Tuning a minibinder against a glucose-specific EIIA protein

The target was the glucose-specific EIIA component of the phosphotransferase system (PTS) from Oceanobacillus iheyensis. Its binding site combined a hydrophobic patch of methionine, phenylalanine and aliphatic side chains with histidines and other polar or charged groups.

Target sequence: MFKNLFKIKEREPKEITVVAPITGEIIPLEEVPDPVFAQKMMGEGVAVKPANGEVISPVDGEVKLVFQTKHAIIVEAENNAEILIHIGLDTVNLEGEGFTAHVKDGDIVKVGDKLMSFDIATIEEKATSSITPIIISNTDNVREVKNIKVTEVTAGENQILQVIN

Starting minibinder, 93 residues: EKKTLTGKVELTDEQVDKLKKKQLVTPAIPLKDDDGKSWVALAILDNDDDKAKDLTKGEVTIKEKDKPNTFEGTITFKKGKVKVWGNAVRRNR

Predicted complex (target, then binder):
């Protein structure tokens, strides 16, 4: 009889830490110039004013959705929190111009894995802003989102949110 | 099988103006599924009907596509319909 049944692989953490998915400056969510995010209609979180166009996974988990127009992506963390990374504001209107996806729905990812690349110059020329909300888009199990105090972040290095379910 | 989400939307004057100019409008729309569970759509409204008028208040009906959390449907205004597509997520208030 095999003992791997007593495994270890069925633990789900009750809380996870979200690292910065983009290098740049933290913008409090209420200061984002888009009421959908500033009024927390999509959930709690922060935003980043990006310094470059690389997006990495902020958690270990699974890519739940790459939006059709590639301006946003949802990653599901191991505690089932869903992290929405919405690249720029009004960027759906670019219809995919300036975005490159490096993952697809269902891909398993770890912190630091490349998710998306975007062209900051294109977004700042043709969209409203490059400010990028990072939102916990609520699940039935998420009880608290804590913002970690930080002003400048490097992708994959700084912790920005703590999510408790 | 596939979820249907329904709700109401009221657009701002700026959003209505954008629709009249054939620009895409991207509201967040609170919706309910058939079980009464709450969703929020990051909707994309595309008005390709030159005759649609009175675009302030509408009734939204969207249906899940084959890809999870991906939806399409219409907003029915008093005098016309506008296409809506995009993504929705469950909301725990």
């Amino acid at each position: 009889m095999f003992k791997n049944l007593f495994k270890i692989k069925e633990r789900e953490p009750k809380e996870i830490t979200v690292v910065a998915p983009i290098t740049g400056e933290i913008i409090p969510l209420e200061e984002v110039p888009d009421p959908v995010f500033a009024q927390k209609m999509m959930g709690e979180g922060v935003a980043v004013k990006p310094a470059n166009g690389e997006v990495i996974s902020p958690v270990d988990g699974e890519v739940k959705l790459v939006f059709q127009t590639k301006h946003a992506i949802i990653v599901e963390a191991e505690n089932n929190a869903e992290i929405l990374i919405h690249i720029g504001l009004d960027t759906v209107n670019l219809e995919g111009e300036g975005f490159t996806a490096h993952v697809k729905d269902g891909d398993i990812v770890k912190v630091g894995d490349k998710l998306m690349s975007f062209d900051i110059a294109t977004i700042e020329e043709k969209a409203t802003s490059s400010i990028t909300p990072i939102i916990i888009s609520n699940t039935d199990n998420v009880r608290e989102v804590k913002n970690i105090k930080v002003t400048e972040v490097t992708a994959g290095e700084n912790q920005i949110l703590q999510v408790i379910n | 099988e596939k979820k249907t989400l329904t709700g109401k939307v009221e657009l701002t004057d700026e959003q209505v103006d954008k629709l009249k100019k054939k620009q895409l409008v991207t509201p967040a729309i609170p919706l309910k599924d058939d079980d009464g569970k709450s969703w929020v759509a990051l909707a994309i409204l595309d008005n390709d009907d030159d005759k649609a008028k009175d675009l302030t208040k509408g009734e939204v009906t969207i249906k899940e596509k084959d890809k999870p959390n991906t939806f399409e449907g219409t907003i029915t205004f008093k005098k016309g319909k506008v296409k809506v597509w995009g993504n929705a997520v469950r909301r725990n208030r």

All structures and binding effects here were computed rather than measured. Each candidate carried one or more swaps made on the working design, meaning the best design up to that point. Target residues are always labelled as such, and all others belong to the binder.

The first candidate combined N69G, N87Y and R90K, and was predicted to bind far better than the start, which had no reliably placed binding mode. Y87, on a strand, hydrogen-bonded to target K64 and E82 and lay against target K64, L65 and I74. Tyrosine can serve such a mixed surface with both its ring and its hydroxyl. G69 made no lasting contact and K90 only grazed target D140. All three swaps were carried forward.

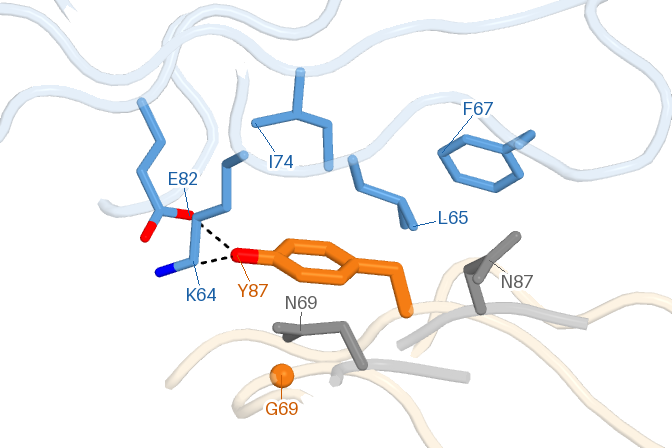
N87Y and N69G near target K64, L65, I74 and E82, with old side chains gray, new ones orange and target residues blue. Dashes in these pictures mark polar contacts in a single prediction; the description keeps to bonds found in a majority of the models.

With K90Y, predicted binding was probably reduced. At this strand position the lysine had brushed target D140, and the tyrosine only brushed target D140 and N141. The ring apparently found little to rest on.

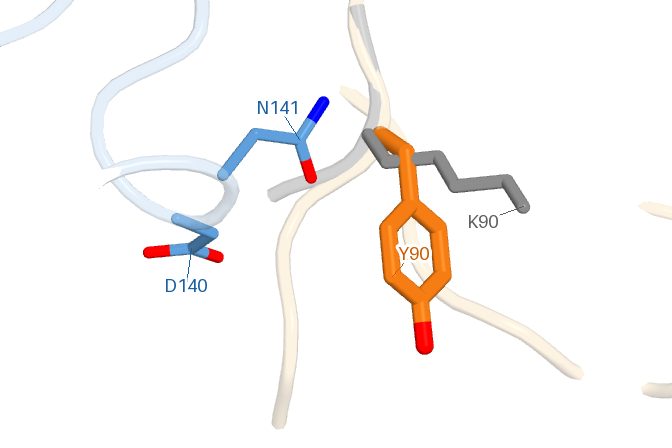
K90Y beside target D140 and N141.

A41I with L42T came out far behind in the prediction. On this strand, position 41 lost its faint contact with target M42, while T42 kept leucine's contact with that methionine and added target F67. Elsewhere, A28, V40 and T70 came away from target V36, M42 and L65, respectively. Looser hydrophobic packing was a plausible cause, though neither swap could be blamed individually.

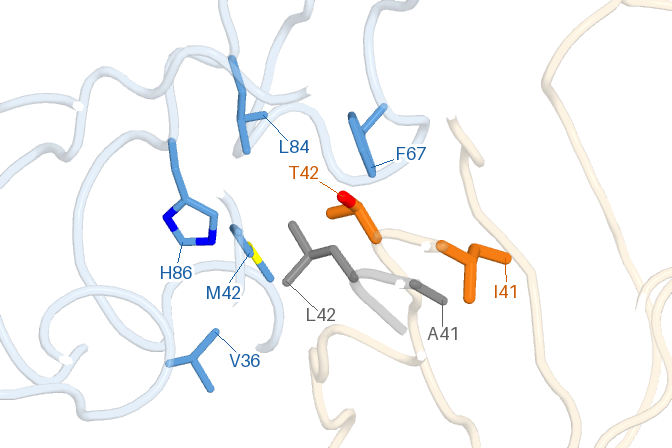
L42T and A41I near target V36, M42 and F67.

The reversion Y87N was predicted to bind far worse. Asparagine still touched target L65 and I74, but the hydrogen bonds to target K64 and E82 disappeared. This single swap showed how much the tyrosine mattered, presumably because it could cover the hydrophobic surface and still reach the charged groups.

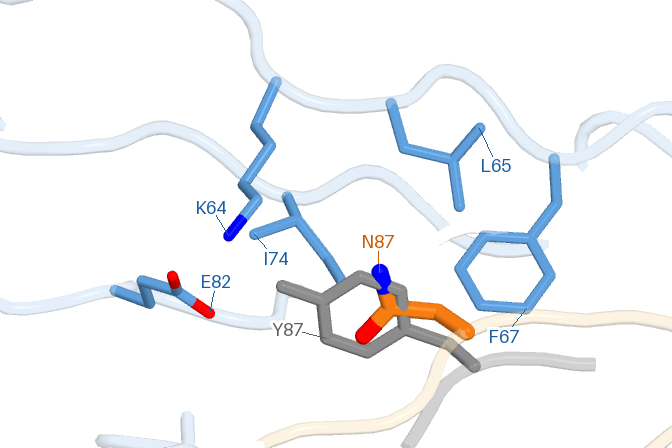
Y87N among target K64, L65, I74 and E82.

For T26L, T70K and K90N together, predicted binding was greatly reduced. K70 stayed against target L65 and gained a salt bridge to target D105, while position 90 remained marginal. However, loop residue 26 lost target V92 and the binder shifted, breaking the K18 salt bridge to target D90 and the L24 contacts with target V92 and N93. Those losses may have outweighed the new ion pair.

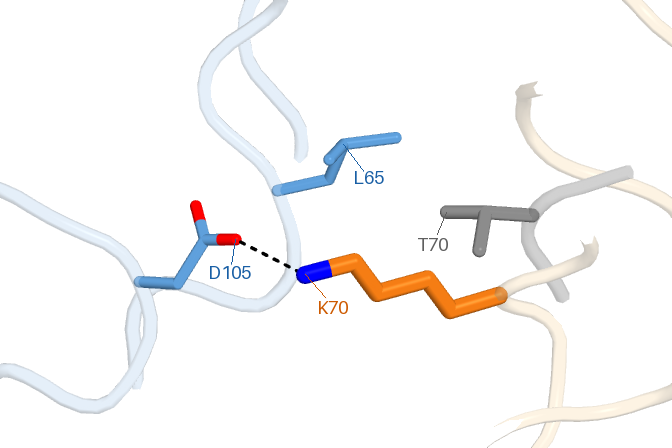
T70K beside target L65 and D105.

The candidate with L42S, V89N and R91Y fell far behind in the prediction. S42 still met target M42, and N89 kept valine's contacts with target S137 and N138, adding a hydrogen bond to the former's backbone. Position 91 traded a light touch on target D140 for equally light ones on target K40 and T139. The cost may have lain in the hydrophobic patch, where V40 lost target M42 and I44 lost target F67.

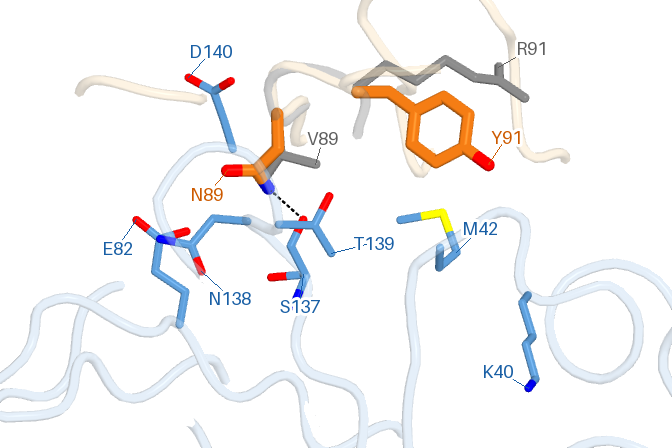
V89N and R91Y near target K40, S137, N138, T139 and D140.

Q23N left predicted binding essentially unchanged. Both amides only skimmed target N93 from a binder loop, so shortening the side chain by one carbon probably had little to disturb. The working design kept Q23.

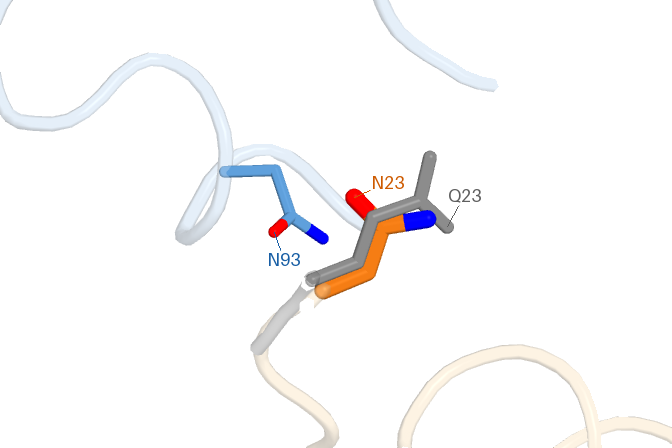
Q23N next to target N93.

Q23V, L24P and V89S together were predicted to bind worse. Position 23 stayed peripheral, and S89 added hydrogen bonds to target E82 and S137. L24 had rested on target V92 and made a backbone hydrogen bond to target N93, whereas P24 merely leaned on the latter. Proline lacks a backbone NH and restricts loop shape, which might explain that loss, but its effect was not isolated.

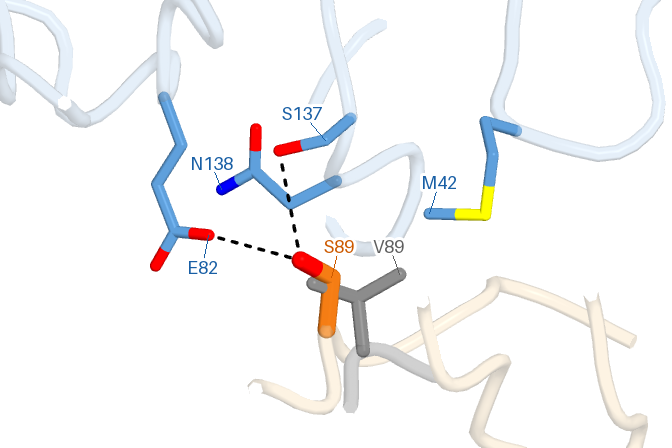
V89S near target E82, S137 and N138.

N92Q came out about level in the prediction. In the binder's terminal loop, the backbone hydrogen bond from position 92 to target D140 gave way to a glancing contact, while R91 gained a hydrogen bond to target T139. The two changes may have cancelled out, and N92 stayed in the working design.

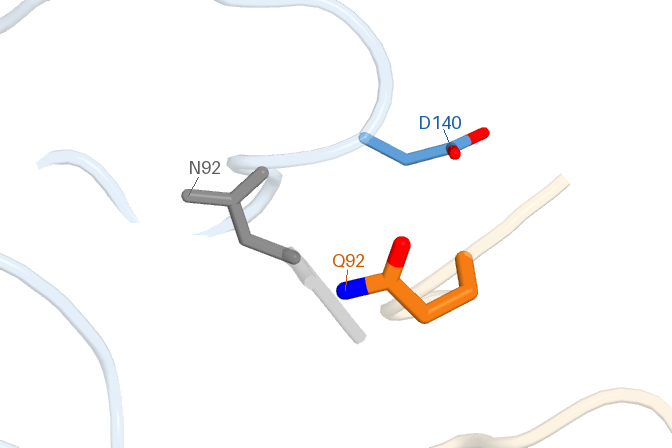
N92Q beside target D140, with the old binder laid onto the new pose.

Pairing A28T with V84A reduced predicted binding. The small strand residue A28 had fitted against target V36 and M41, and the bulkier, more polar threonine kept only the methionine. The K18 salt bridge to target D90 also went. Position 84 had no stable target contact in either form, so any effect there was presumably indirect.

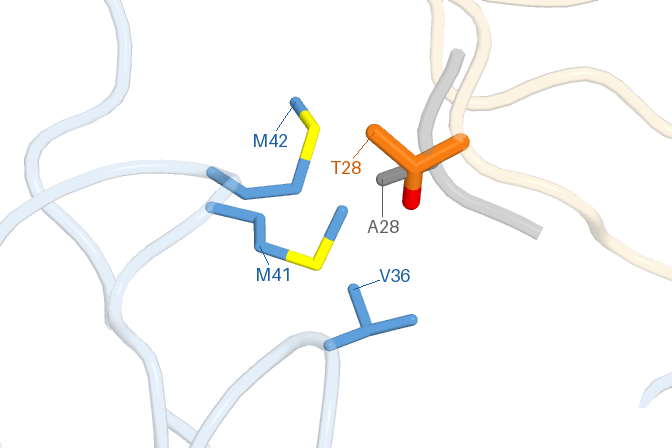
A28T beside target V36, M41 and M42.

K90P came out ahead in the prediction. Proline settled against target D140, which lysine had hardly reached. The following loop gained hydrogen bonds from R91 to target T139, N92 to target D140, and R93 to the backbone of target T139. A stiffer backbone at the strand's end may have positioned that tail. This candidate became the working design.

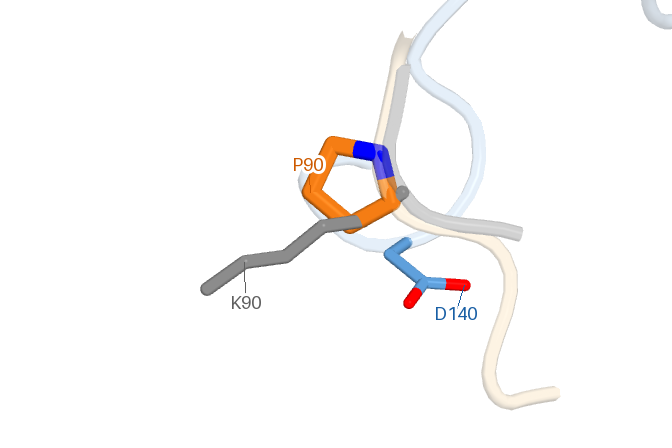
K90P next to target D140.

With T61E and W85R, predicted binding stayed about the same. Strand position 61 made no lasting target contact before or after. W85, on the same strand as Y87, had lain against target Q68 and T69, which arginine only grazed. I44 also lost target F67, and N92 lost a hydrogen bond to target D140. The contacts did not explain why these losses cost so little, and neither swap was kept.

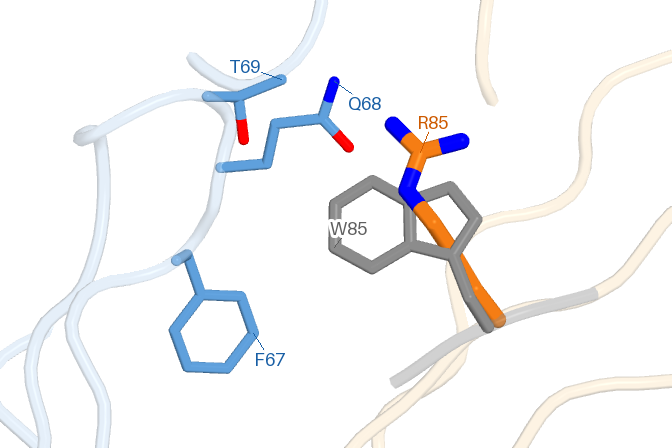
W85R near target F67, Q68 and T69.

A41F made no real difference to predicted binding. Alanine had scarcely met target M42, and phenylalanine found no steady partner, so the added bulk probably lay outside the interface. This tolerance made L42T the likelier culprit in the earlier pair, although isoleucine at 41 need not behave like phenylalanine. The working design retained A41.

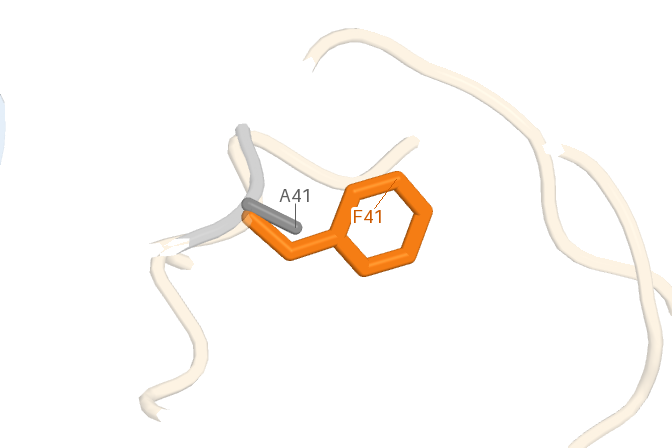
A41F, with no target residue close enough to be drawn.

W85H was predicted to bind worse. The smaller ring lost target T69 and kept only a faint contact with target Q68. I44 came off target F67, and R93 lost its hydrogen bonds to the backbone of target T139 and D140. Arginine had also packed poorly here without a clear penalty, so lost packing was not a full explanation. Perhaps its long side chain stood in for tryptophan better than a short histidine could.

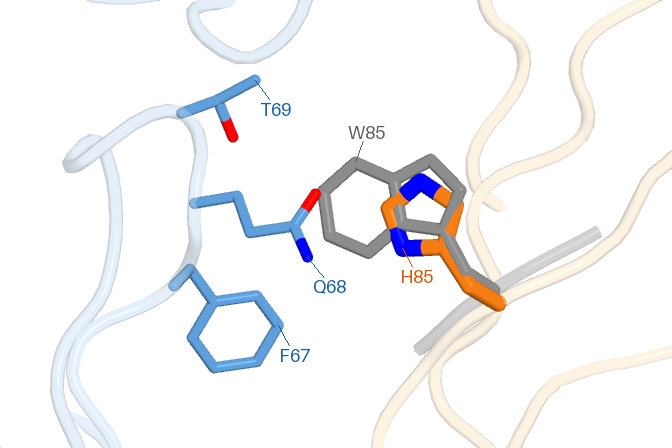
W85H near target F67, Q68 and T69.

Combining Q23T with V89L sharply reduced predicted binding. Position 23 still only skimmed target N93, and leucine at 89 met target S137 and N138 as valine had. However, Y87, two places back along the strand, lost its contact with target M42 and its hydrogen bond to target S137, both present in the working design by then. Alternate strand residues share a face, so a differently shaped side chain at 89 may have nudged the tyrosine.

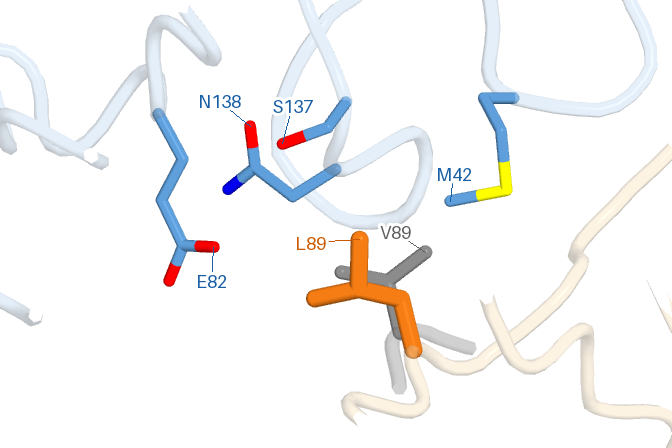
V89L among target M42, E82, S137 and N138.

T26E, V89D and P90F together finished roughly even with the working design in the prediction. E26 kept threonine's contact with target V92 and added hydrogen bonds to target H71 and H86, good partners for a carboxylate. D89 hydrogen-bonded to target S137 but placed a negative charge near target E82. F90 exchanged proline's packing against target D140 for a backbone hydrogen bond to target N141. A gain at the histidines may have offset costs at the other two positions. None of the swaps was carried forward from this candidate.

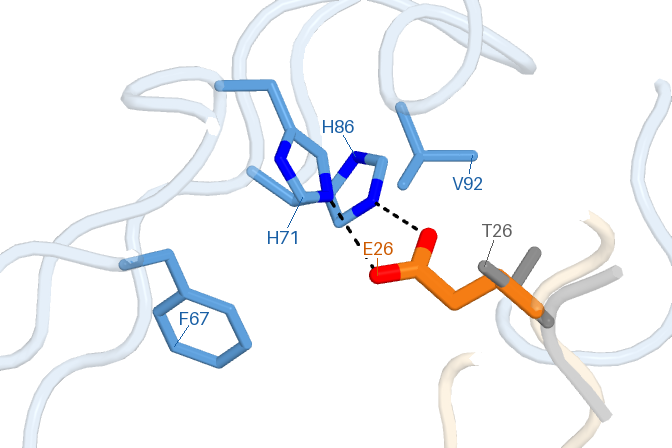
T26E near target F67, H71, H86 and V92.

The pair Q23V and V89S came out behind in the prediction. Position 23 remained at the fringe by target N93. S89 again hydrogen-bonded to target E82 and S137, but Y87 lost its hold on target M42 and S137, suggesting that the serine competed with the tyrosine. These two swaps could thus lower predicted binding even without L24P.

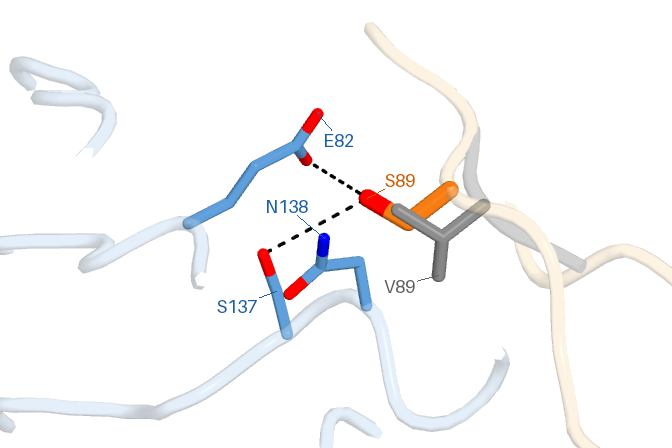
V89S beside target E82, S137 and N138.

After the reversion G69N, predicted binding was about unchanged. Where glycine had offered no steady contact, the loop asparagine rested on target K64 and hydrogen-bonded to it. Y87 picked up target F67, while R93 lost a hydrogen bond to the backbone of target T139. Glycine thus appeared dispensable in this setting, though the working design stayed as it was.

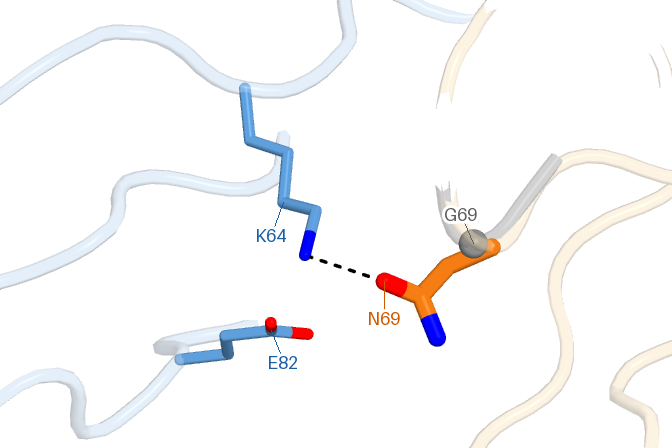
G69N near target K64 and E82.

T26E together with G69N was predicted to bind slightly better. Position 26 gave up target V92, and the longer glutamate instead lay against target H71 and hydrogen-bonded to target H71 and H86. N69 again engaged target K64, and both L42 and Y87 gained contact with target F67. Since G69N alone had been neutral, the small gain probably came from the glutamate or from the two acting together. Both swaps were kept.

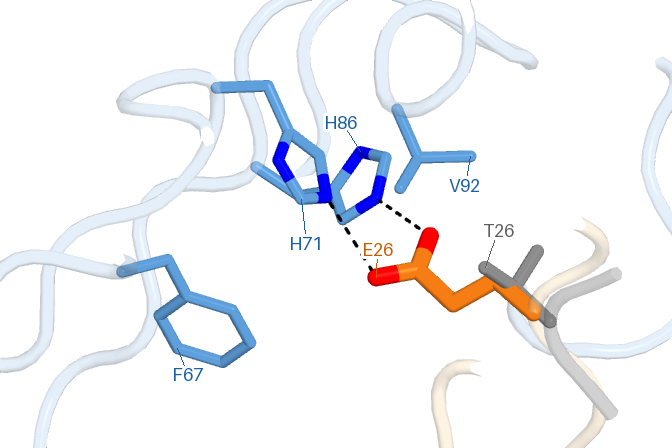
T26E among target F67, H71, H86 and V92.

That candidate was the best overall. It differed from the start by T26E, N87Y and R90P, had a confidently modelled interface, and was predicted to bind far better than the starting minibinder.

Final sequence: EKKTLTGKVELTDEQVDKLKKKQLVEPAIPLKDDDGKSWVALAILDNDDDKAKDLTKGEVTIKEKDKPNTFEGTITFKKGKVKVWGYAVPRNR

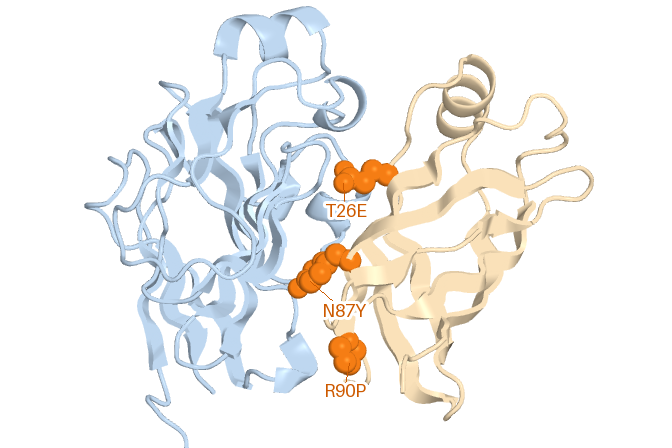
The whole final complex, with the target pale blue, the binder pale orange and the side chains that differ from the start as orange spheres.

Against this target, the predictions most clearly favored tyrosine at 87, its ring on target M42, F67 and I74 and its hydroxyl bonding to target E82 and S137. They also favored proline at 90, leading into a polar R91, N92 and R93 tail along target T139 and D140, and, more modestly, glutamate at 26 facing the two target histidines. The best design kept a small A28 and aliphatic V40, L42 and I44 over the hydrophobic patch, L24 on target V92, W85 on target Q68 and T69, and a compact V89 beside the tyrosine. K18 and K67 supplied salt bridges to target D90 and D105.

Positions 23, 41, 69 and 92 each tolerated a single swap. The predictions argued against asparagine at 87, histidine at 85 and probably tyrosine at 90. With less certainty, because the swaps came in groups, they disfavored polar residues at 28 and 42, proline at 24, leucine at 26 and most replacements for V89. A new hydrogen bond or salt bridge tended not to improve predicted binding when it came with a disturbed Y87 or looser hydrophobic packing.